# Fitting a helical minibinder to a DUF4489 protein

The starting design is an 84-residue minibinder of four helices, set against a surface made mostly of loops. Its target is a DUF4489 domain-containing protein from Oscillospiraceae.

Target sequence: MAAEYSANVLQTVEPGLPVIFTESPVPCNRGLIFHRDESGVFQLANNSPVRNCGCSCGCNGCRNVYETLYRVSFHGNIAVSEEGDAEEIQIAITIDGEADPSSIMRFTPAEVGDFGNVGAEIIVAVPSLCGCESVSVRNISTQAIDVQNANITFDYIGVRRVF

Starting design: SERAMYREAAREIREELEEAETADDLDNLLMRIAQVANHMPDPSPLLEAAYRMYKKEPTSPEEIAERRRSLRELIARVEAYFNQ

Computed backbone of the complex, before any changes:
Amino acid sequence: MAAEYSANVLQTVEPGLPVIFTESPVPCNRGLIFHRDESGVFQLANNSPVRNCGCSCGCNGCRNVYETLYRVSFHGNIAVSEEGDAEEIQIAITIDGEADPSSIMRFTPAEVGDFGNVGAEIIVAVPSLCGCESVSVRNISTQAIDVQNANITFDYIGVRRVF
Amino acid sequence: SERAMYREAAREIREELEEAETADDLDNLLMRIAQVANHMPDPSPLLEAAYRMYKKEPTSPEEIAERRRSLRELIARVEAYFNQ
Repeated sequence: MAAEYSANVLQTVEPGLPVIFTESPVPCNRGLIFHRDESGVFQLANNSPVRNCGCSCGCNGCRNVYETLYRVSFHGNIAVSEEGDAEEIQIAITIDGEADPSSIMRFTPAEVGDFGNVGAEIIVAVPSLCGCESVSVRNISTQAIDVQNANITFDYIGVRRVF
Repeated sequence: SERAMYREAAREIREELEEAETADDLDNLLMRIAQVANHMPDPSPLLEAAYRMYKKEPTSPEEIAERRRSLRELIARVEAYFNQ
């Protein structure tokens, strides 16, 4: 099972905000990937056979027995926005709002408006206790960036027993 | 058994659905219904329905009531399967 989302039209992403995906050429039918229309946030659902105790519910007697694994792959073209400085810009895949360090994508343009191609791939594990994990691709720079030809894919790998 | 675990999960979702108050509560239940449905032999119609519901967040009391009604229908179908 795979899902694909894209945004081919140029967008400007302010610091801390996610890249918005506006197209779903291959929408998820399995693996439980959930996405609001024209949103930058994806919910990757737990697909464990055991009872889920969503993290927000505070179930103290539950523990993780299983994890649901997804491969998340992003690529796109990025540039410093017209009003910025030709300095290093960065984006990253974030899990629950926190950047995954191994997914940090860096580009230092020669000039404002020059595009560079970046990409990263990680594996996200959704614990059976949490119900889902929120995934996005965020501008982790201090200046606005332009993004074009953004593409993200999700591959359901499986469920594994943790303990 | 795993079947018994899914039967219990479906019952819990059905009961929690009547106490859900916010759009976020309903969306969490929607995802939980989909998770249980994914263990049925032919889950695709239910998963597609859940996916379509999630695309637009319910924002009015009328939309929330409609979402709750739709979720009742989905969970009833899931629960019926696991109670066989």

Helices 2 and 3 form most of the interface. Binder M31 and Y54 rest against target F34, while binder Q35 and N38 meet target N46 and N47, and binder S44 and L47 lie against target R30. Salt bridges join binder D27 to target R36 and binder K55 to target D37. Helix 1 reaches target P49, V50 and R51.

All structures and effects on binding here come from a computer model's predictions, not from measurement. Each variant makes one replacement in the parent sequence, the best design up to that point, and is compared with it.

## Helices 2 and 3 at target residues F34 to D37

Replacing binder lysine with proline in K55P causes a large predicted loss. In the parent sequence, K55 lies against target D37 and holds it through both a salt bridge and a hydrogen bond between the two backbones. The variant cannot be placed on the target with confidence. Proline has no positive charge and no backbone NH, so it probably both removes the charge pairing and distorts the end of helix 3.

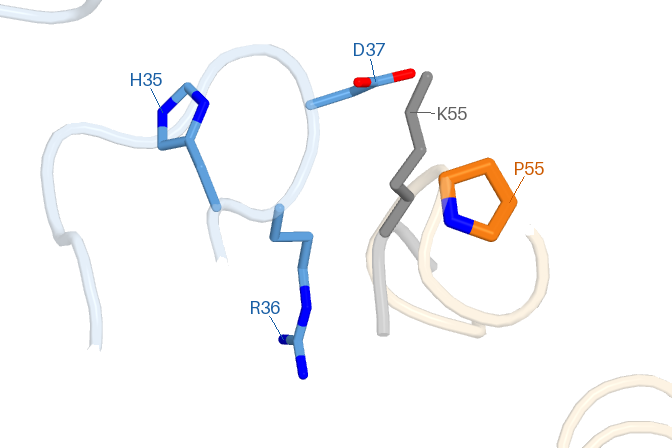
K55P is shown beside target H35, R36 and D37, with the old side chain in gray, the new one in orange and target residues in blue. In every panel, a dashed line is a polar contact in that particular model; the text counts only contacts that most of the models share.

With A34F, in helix 2, predicted affinity decreases sharply. The binder's alanine only grazes target F34, and with phenylalanine in its place no reliable binding arrangement emerges. A light contact need not imply spare room: the ring is probably too large for the space between helix and target.

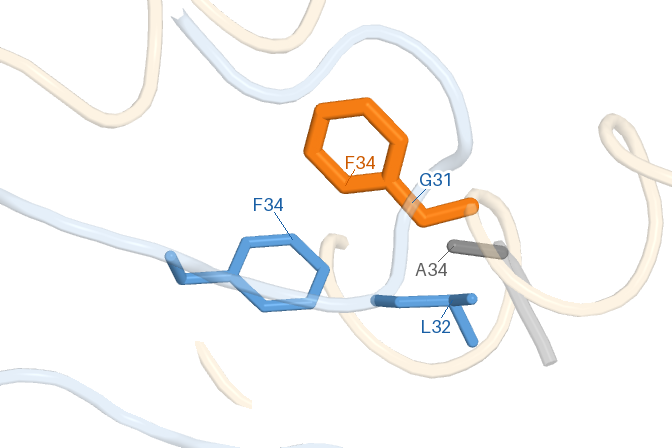
Binder replacement A34F is shown with target G31, L32 and F34.

The K55H variant is inferior by the score. Histidine keeps the backbone hydrogen bond and the contact with target D37, but the salt bridge disappears. Elsewhere, binder Y51 trades target P27 for G31 and F34, and binder Q35 gains target A45. Because histidine is mostly uncharged at neutral pH, the missing charge is a reasonable explanation, and lysine stays.

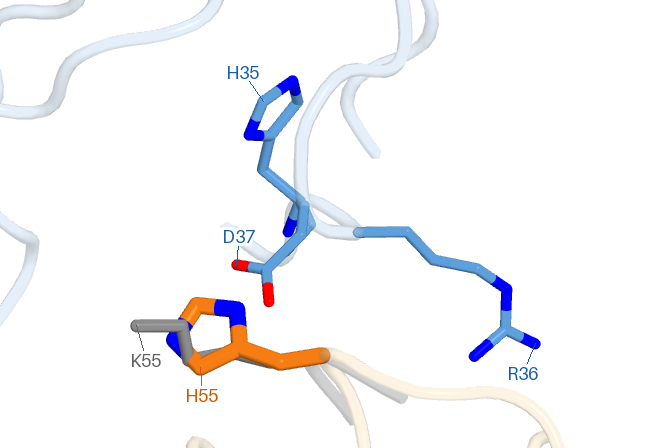
K55H is shown next to target H35, R36 and D37.

Y54L brings a large predicted loss. The binder's tyrosine spreads across target F34, H35 and R36, and its backbone forms a hydrogen bond with that arginine, whereas the leucine variant has no dependable placement. Leucine is hydrophobic but shorter and branched, which suggests that this patch needs the broad, flat face of a ring.

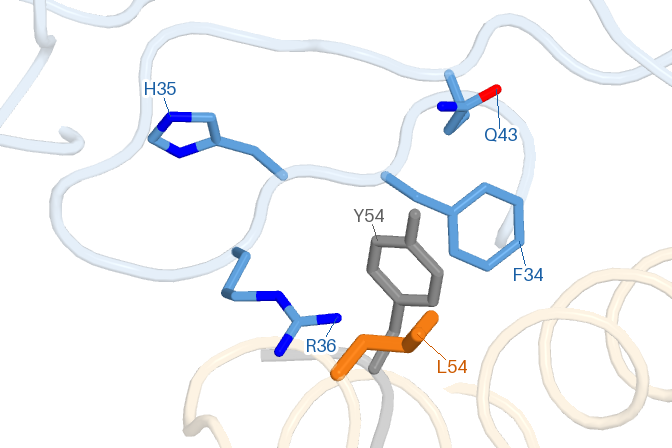
Y54L is shown among target F34, H35, R36 and Q43.

## Helix 4 and the target loop from C28 to G31

Predicted affinity increases with I75L, in helix 4. Neither isoleucine nor leucine makes lasting contact with the target, so direct contacts do not explain the gain. Elsewhere, binder N38 gains a hydrogen bond to the backbone of target R30 and a contact with target L32. Binder Y51 leaves target Y5 and P27 and bonds to the backbone of target G31, while binder M5 loses target V50. Leucine generally suits helices better than isoleucine and may adjust how the bundle settles. I75L enters the parent sequence.

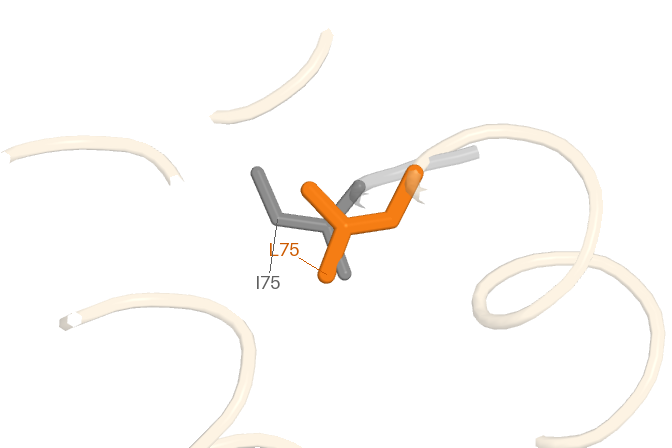
I75L is shown with no target residue near enough to be drawn.

Y51H, in helix 3, gives a predicted gain. The tyrosine contacts target C28 and F34 and forms a hydrogen bond with the backbone of target G31. Histidine preserves all of this, adds a hydrogen bond to the backbone of target C28 and touches target N29. The backbones of binder E48 and target N29 also become bonded, although binder N38 loses its bond to target R30, among other shifts. The smaller ring, with two nitrogens available for hydrogen bonding, seems to match the loop's exposed backbone better. Y51H is carried forward with I75L.

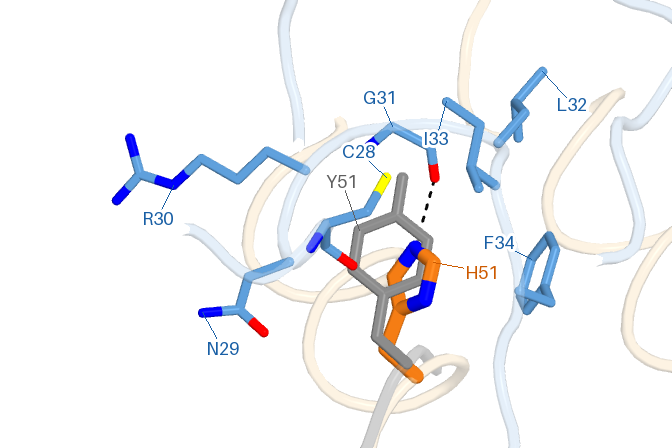
Y51H is shown against the target segment from C28 to F34.

## Helices 2 and 4 in and around the interface

D25E leaves predicted affinity essentially unchanged. Neither aspartate nor glutamate engages the target consistently from this helix 2 position. The replacement keeps the charge and adds only a methylene group, which apparently matters little here, and the parent sequence retains D25.

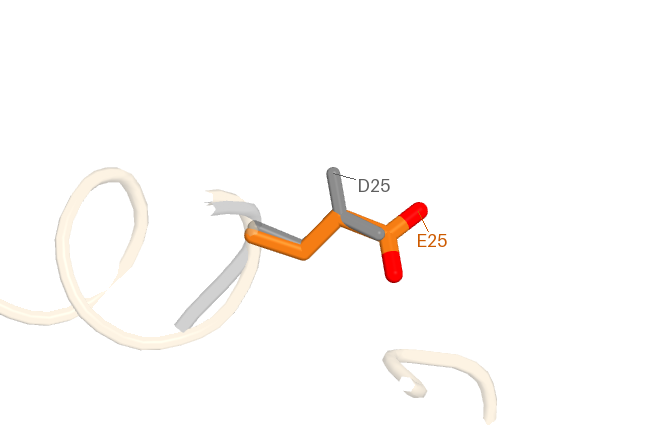
D25E is shown with no target residue within drawing distance.

The L30I variant is about level with the parent sequence by the score. Binder L30 has no persistent target contact, while isoleucine just brushes target F34, and binder Y6 loses target V50. Moving the branch point of the side chain seems to add too little contact to matter, and leucine remains.

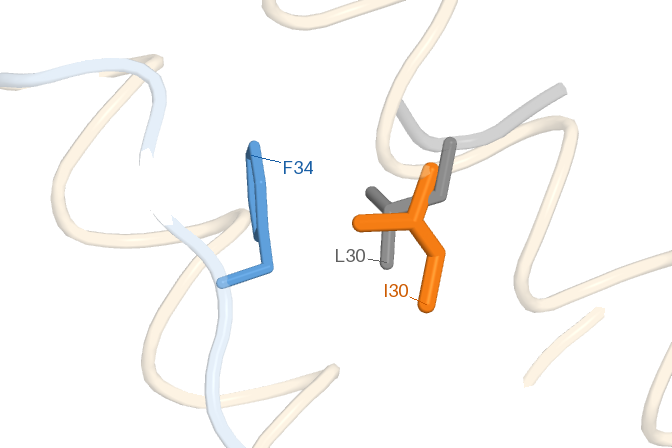
Binder replacement L30I is shown near target F34.

F82W, in helix 4, is superior by the score. Neither ring makes sustained contact with the target, but helix 2 gains contacts: binder L30 with target F34, binder M31 with target A45, and binder Q35 with target N47. The larger tryptophan may alter the packing of the bundle and so seat helix 2 more closely, though the contacts do not establish a mechanism. The parent sequence now carries Y51H, I75L and F82W.

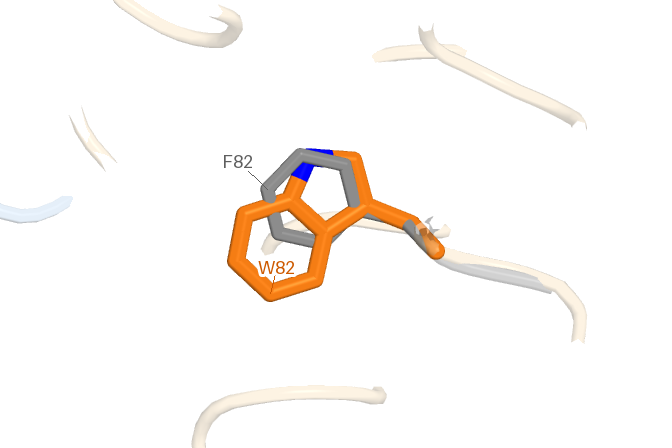
F82W is shown with no target residue close enough to appear.

Predicted affinity decreases with H39L. In the parent sequence, binder H39 forms hydrogen bonds with the side chain of target N47 and the backbone of target N47 and S48. Leucine makes only glancing contact with that asparagine. Binder Q35 finds new hydrogen bonds, but binder Y6 and A9 lose target V50, and binder L30 loses target F34. The likely cause is that a hydrocarbon side chain cannot satisfy the loop's polar groups, and H39 is kept.

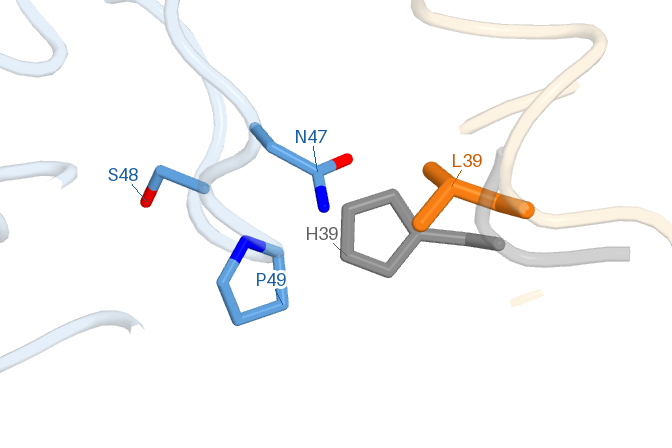
H39L is shown beside target N47, S48 and P49.

## The end of helix 3 near target R36

Y54H produces no appreciable change in predicted affinity. Like tyrosine, histidine covers target F34, H35 and R36 and keeps the backbone hydrogen bond to the arginine. It also bonds to target Q43, with no net benefit. Set beside Y54L, this supports the inference that a flat aromatic ring matters more here than hydrophobicity alone. Tyrosine stays in the parent sequence.

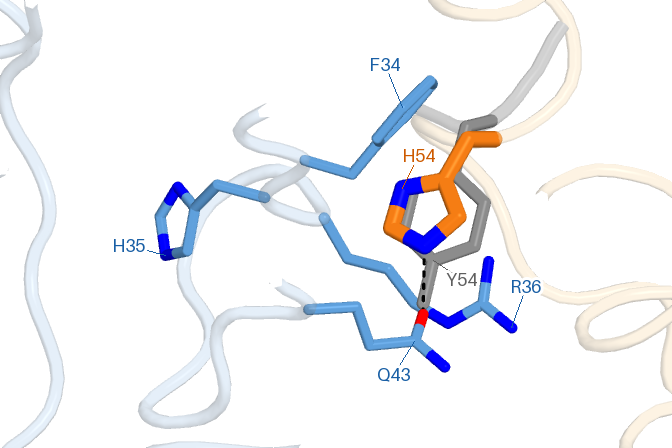
Y54H is shown with target F34, H35, R36 and Q43.

K56R, in the loop after helix 3, is neutral by the score. Lysine and arginine both merely skim target R36, so the replacement preserves the charge without finding a new partner. It is not adopted.

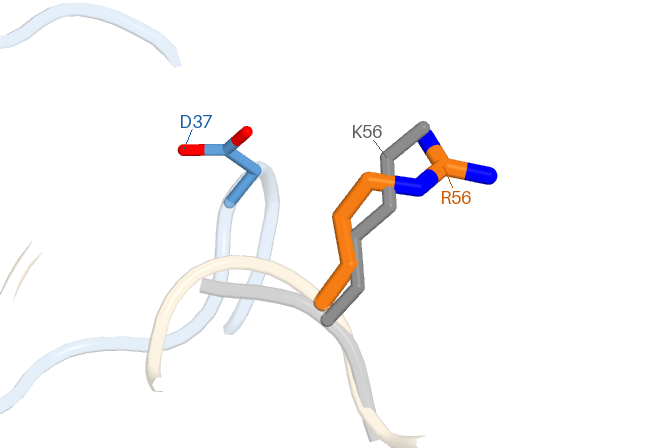
K56R is shown near target D37.

## Helices 2 and 3 against the target loops at N47 and R30

With Q35S, predicted affinity stays about the same. The binder's glutamine lies against target N46 and N47 and bonds to the backbone of target S48, whereas the shorter serine bonds to the backbone of target N46. Helix 1 rearranges its contacts, binder H39 loses its bond to target S48, and binder K55 gains one to the backbone of target H35. These exchanges appear to balance, and Q35 is retained.

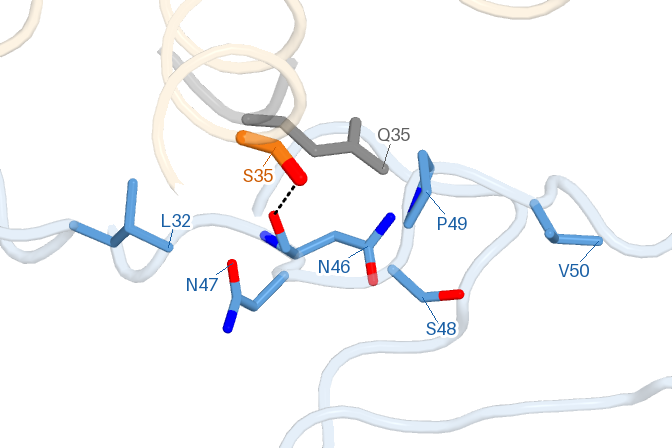
Q35S is shown with target L32 and the target loop from N46 to V50.

S44W yields neither a clear predicted gain nor a loss. Serine and tryptophan both rest against target R30, and the other contacts are unchanged. Tolerance of so much extra bulk suggests an open edge of the interface. The parent sequence keeps serine.

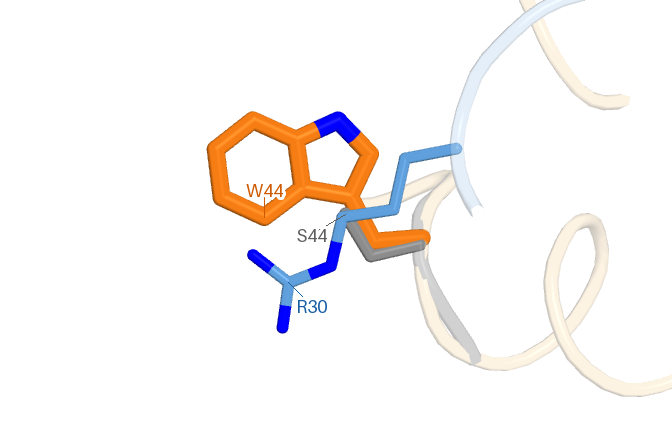
S44W is shown alongside target R30.

A50P results in a predicted loss. Alanine and proline each make only marginal contact with target F34. Binder H51 gains a hydrogen bond to the backbone of target I33, but binder M31, A34 and E48 lose their packing against target A45, F34 and R30, respectively. Proline interrupts helical hydrogen bonding, so a distortion of helix 3 plausibly accounts for these scattered changes. Alanine is kept.

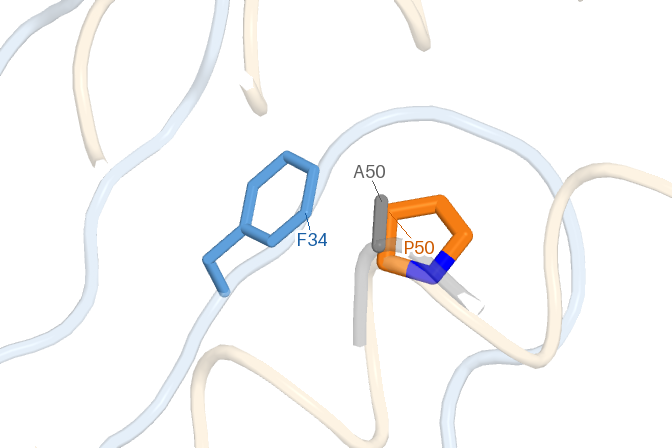
A50P is shown next to target F34.

The L47R variant is inferior by the score. Binder L47 lies against target R30, whereas arginine instead touches target G31 and forms a hydrogen bond with target N29. Binder S44 also loses target R30, and helix 2 gives up some contacts. A positive charge beside the target's arginine is probably less suitable than a nonpolar surface, despite the new hydrogen bond. Leucine remains.

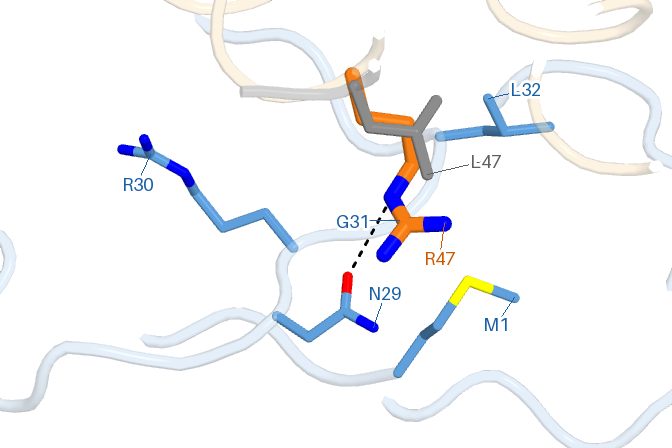
L47R is shown with target M1, N29, R30, G31 and L32.

For A34H, predicted affinity decreases. In this parent sequence, binder A34 sits against target F34. Histidine keeps that contact and adds hydrogen bonds to the backbone of target R30 and G31, yet binder A9, L30 and M31 lose target V50, F34 and A45, respectively. As with A34F, the likely problem is bulk that pushes neighbouring residues off the target, and the replacement is set aside.

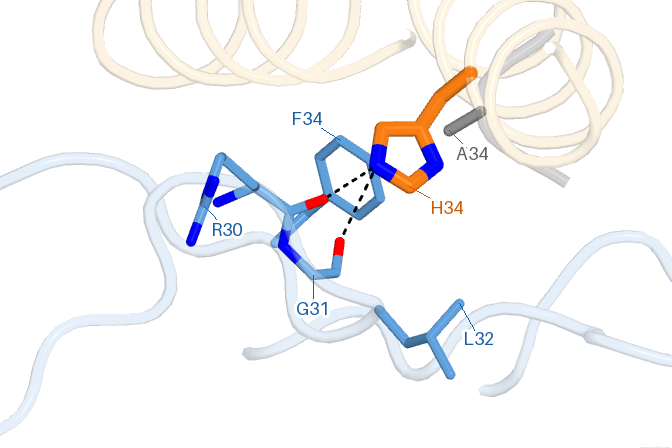
Binder replacement A34H is shown with target R30, G31, L32 and F34.

## The interface as a whole

The best design combines Y51H, I75L and F82W. It shows a large predicted gain over the starting design, and its interface is modelled with confidence.

Final design: SERAMYREAAREIREELEEAETADDLDNLLMRIAQVANHMPDPSPLLEAAHRMYKKEPTSPEEIAERRRSLRELLARVEAYWNQ

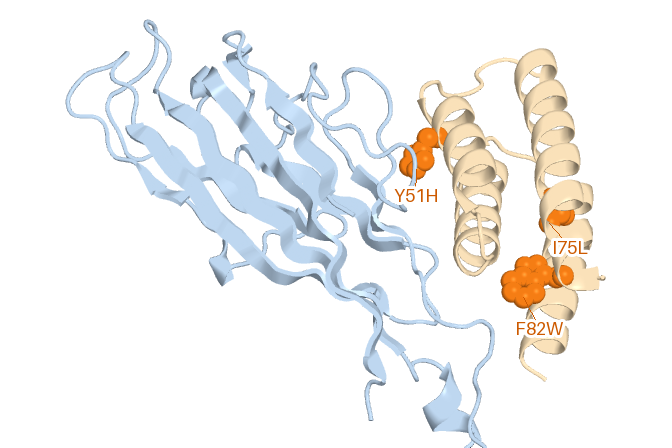
The whole final complex is shown with the target in pale blue, the binder in pale orange and the side chains that differ from the start as orange spheres.

The predictions favor a binder that surrounds target F34 and forms hydrogen bonds with the loops on either side. At the centre, binder L30 and M31 supply nonpolar surface, position 34 does best as a small alanine, and position 54 calls for a flat ring, either tyrosine or histidine. On the flanks, histidine is favored at binder position 51, facing the backbone of target C28 and G31, and at position 39, facing target N47 and S48. Binder position 35 accepts either glutamine or serine as a polar partner for the latter loop.

Leucine is preferred at binder position 47, against target R30. Lysine is preferred at binder position 55, against target D37, although its salt bridge is absent from the final model. The salt bridges there link binder E12, D27 and E48 to target R51, R36 and R30, respectively, and no variant tests them. Away from the contact surface, binder L75 and W82 are favored, presumably through their effect on the bundle.

The predictions disfavor proline at binder positions 50 and 55, bulky rings at 34, leucine in place of the rings at 39 and 54, and arginine at 47. An added hydrogen bond appears to help only when the side chain that makes it also fits the surrounding packing.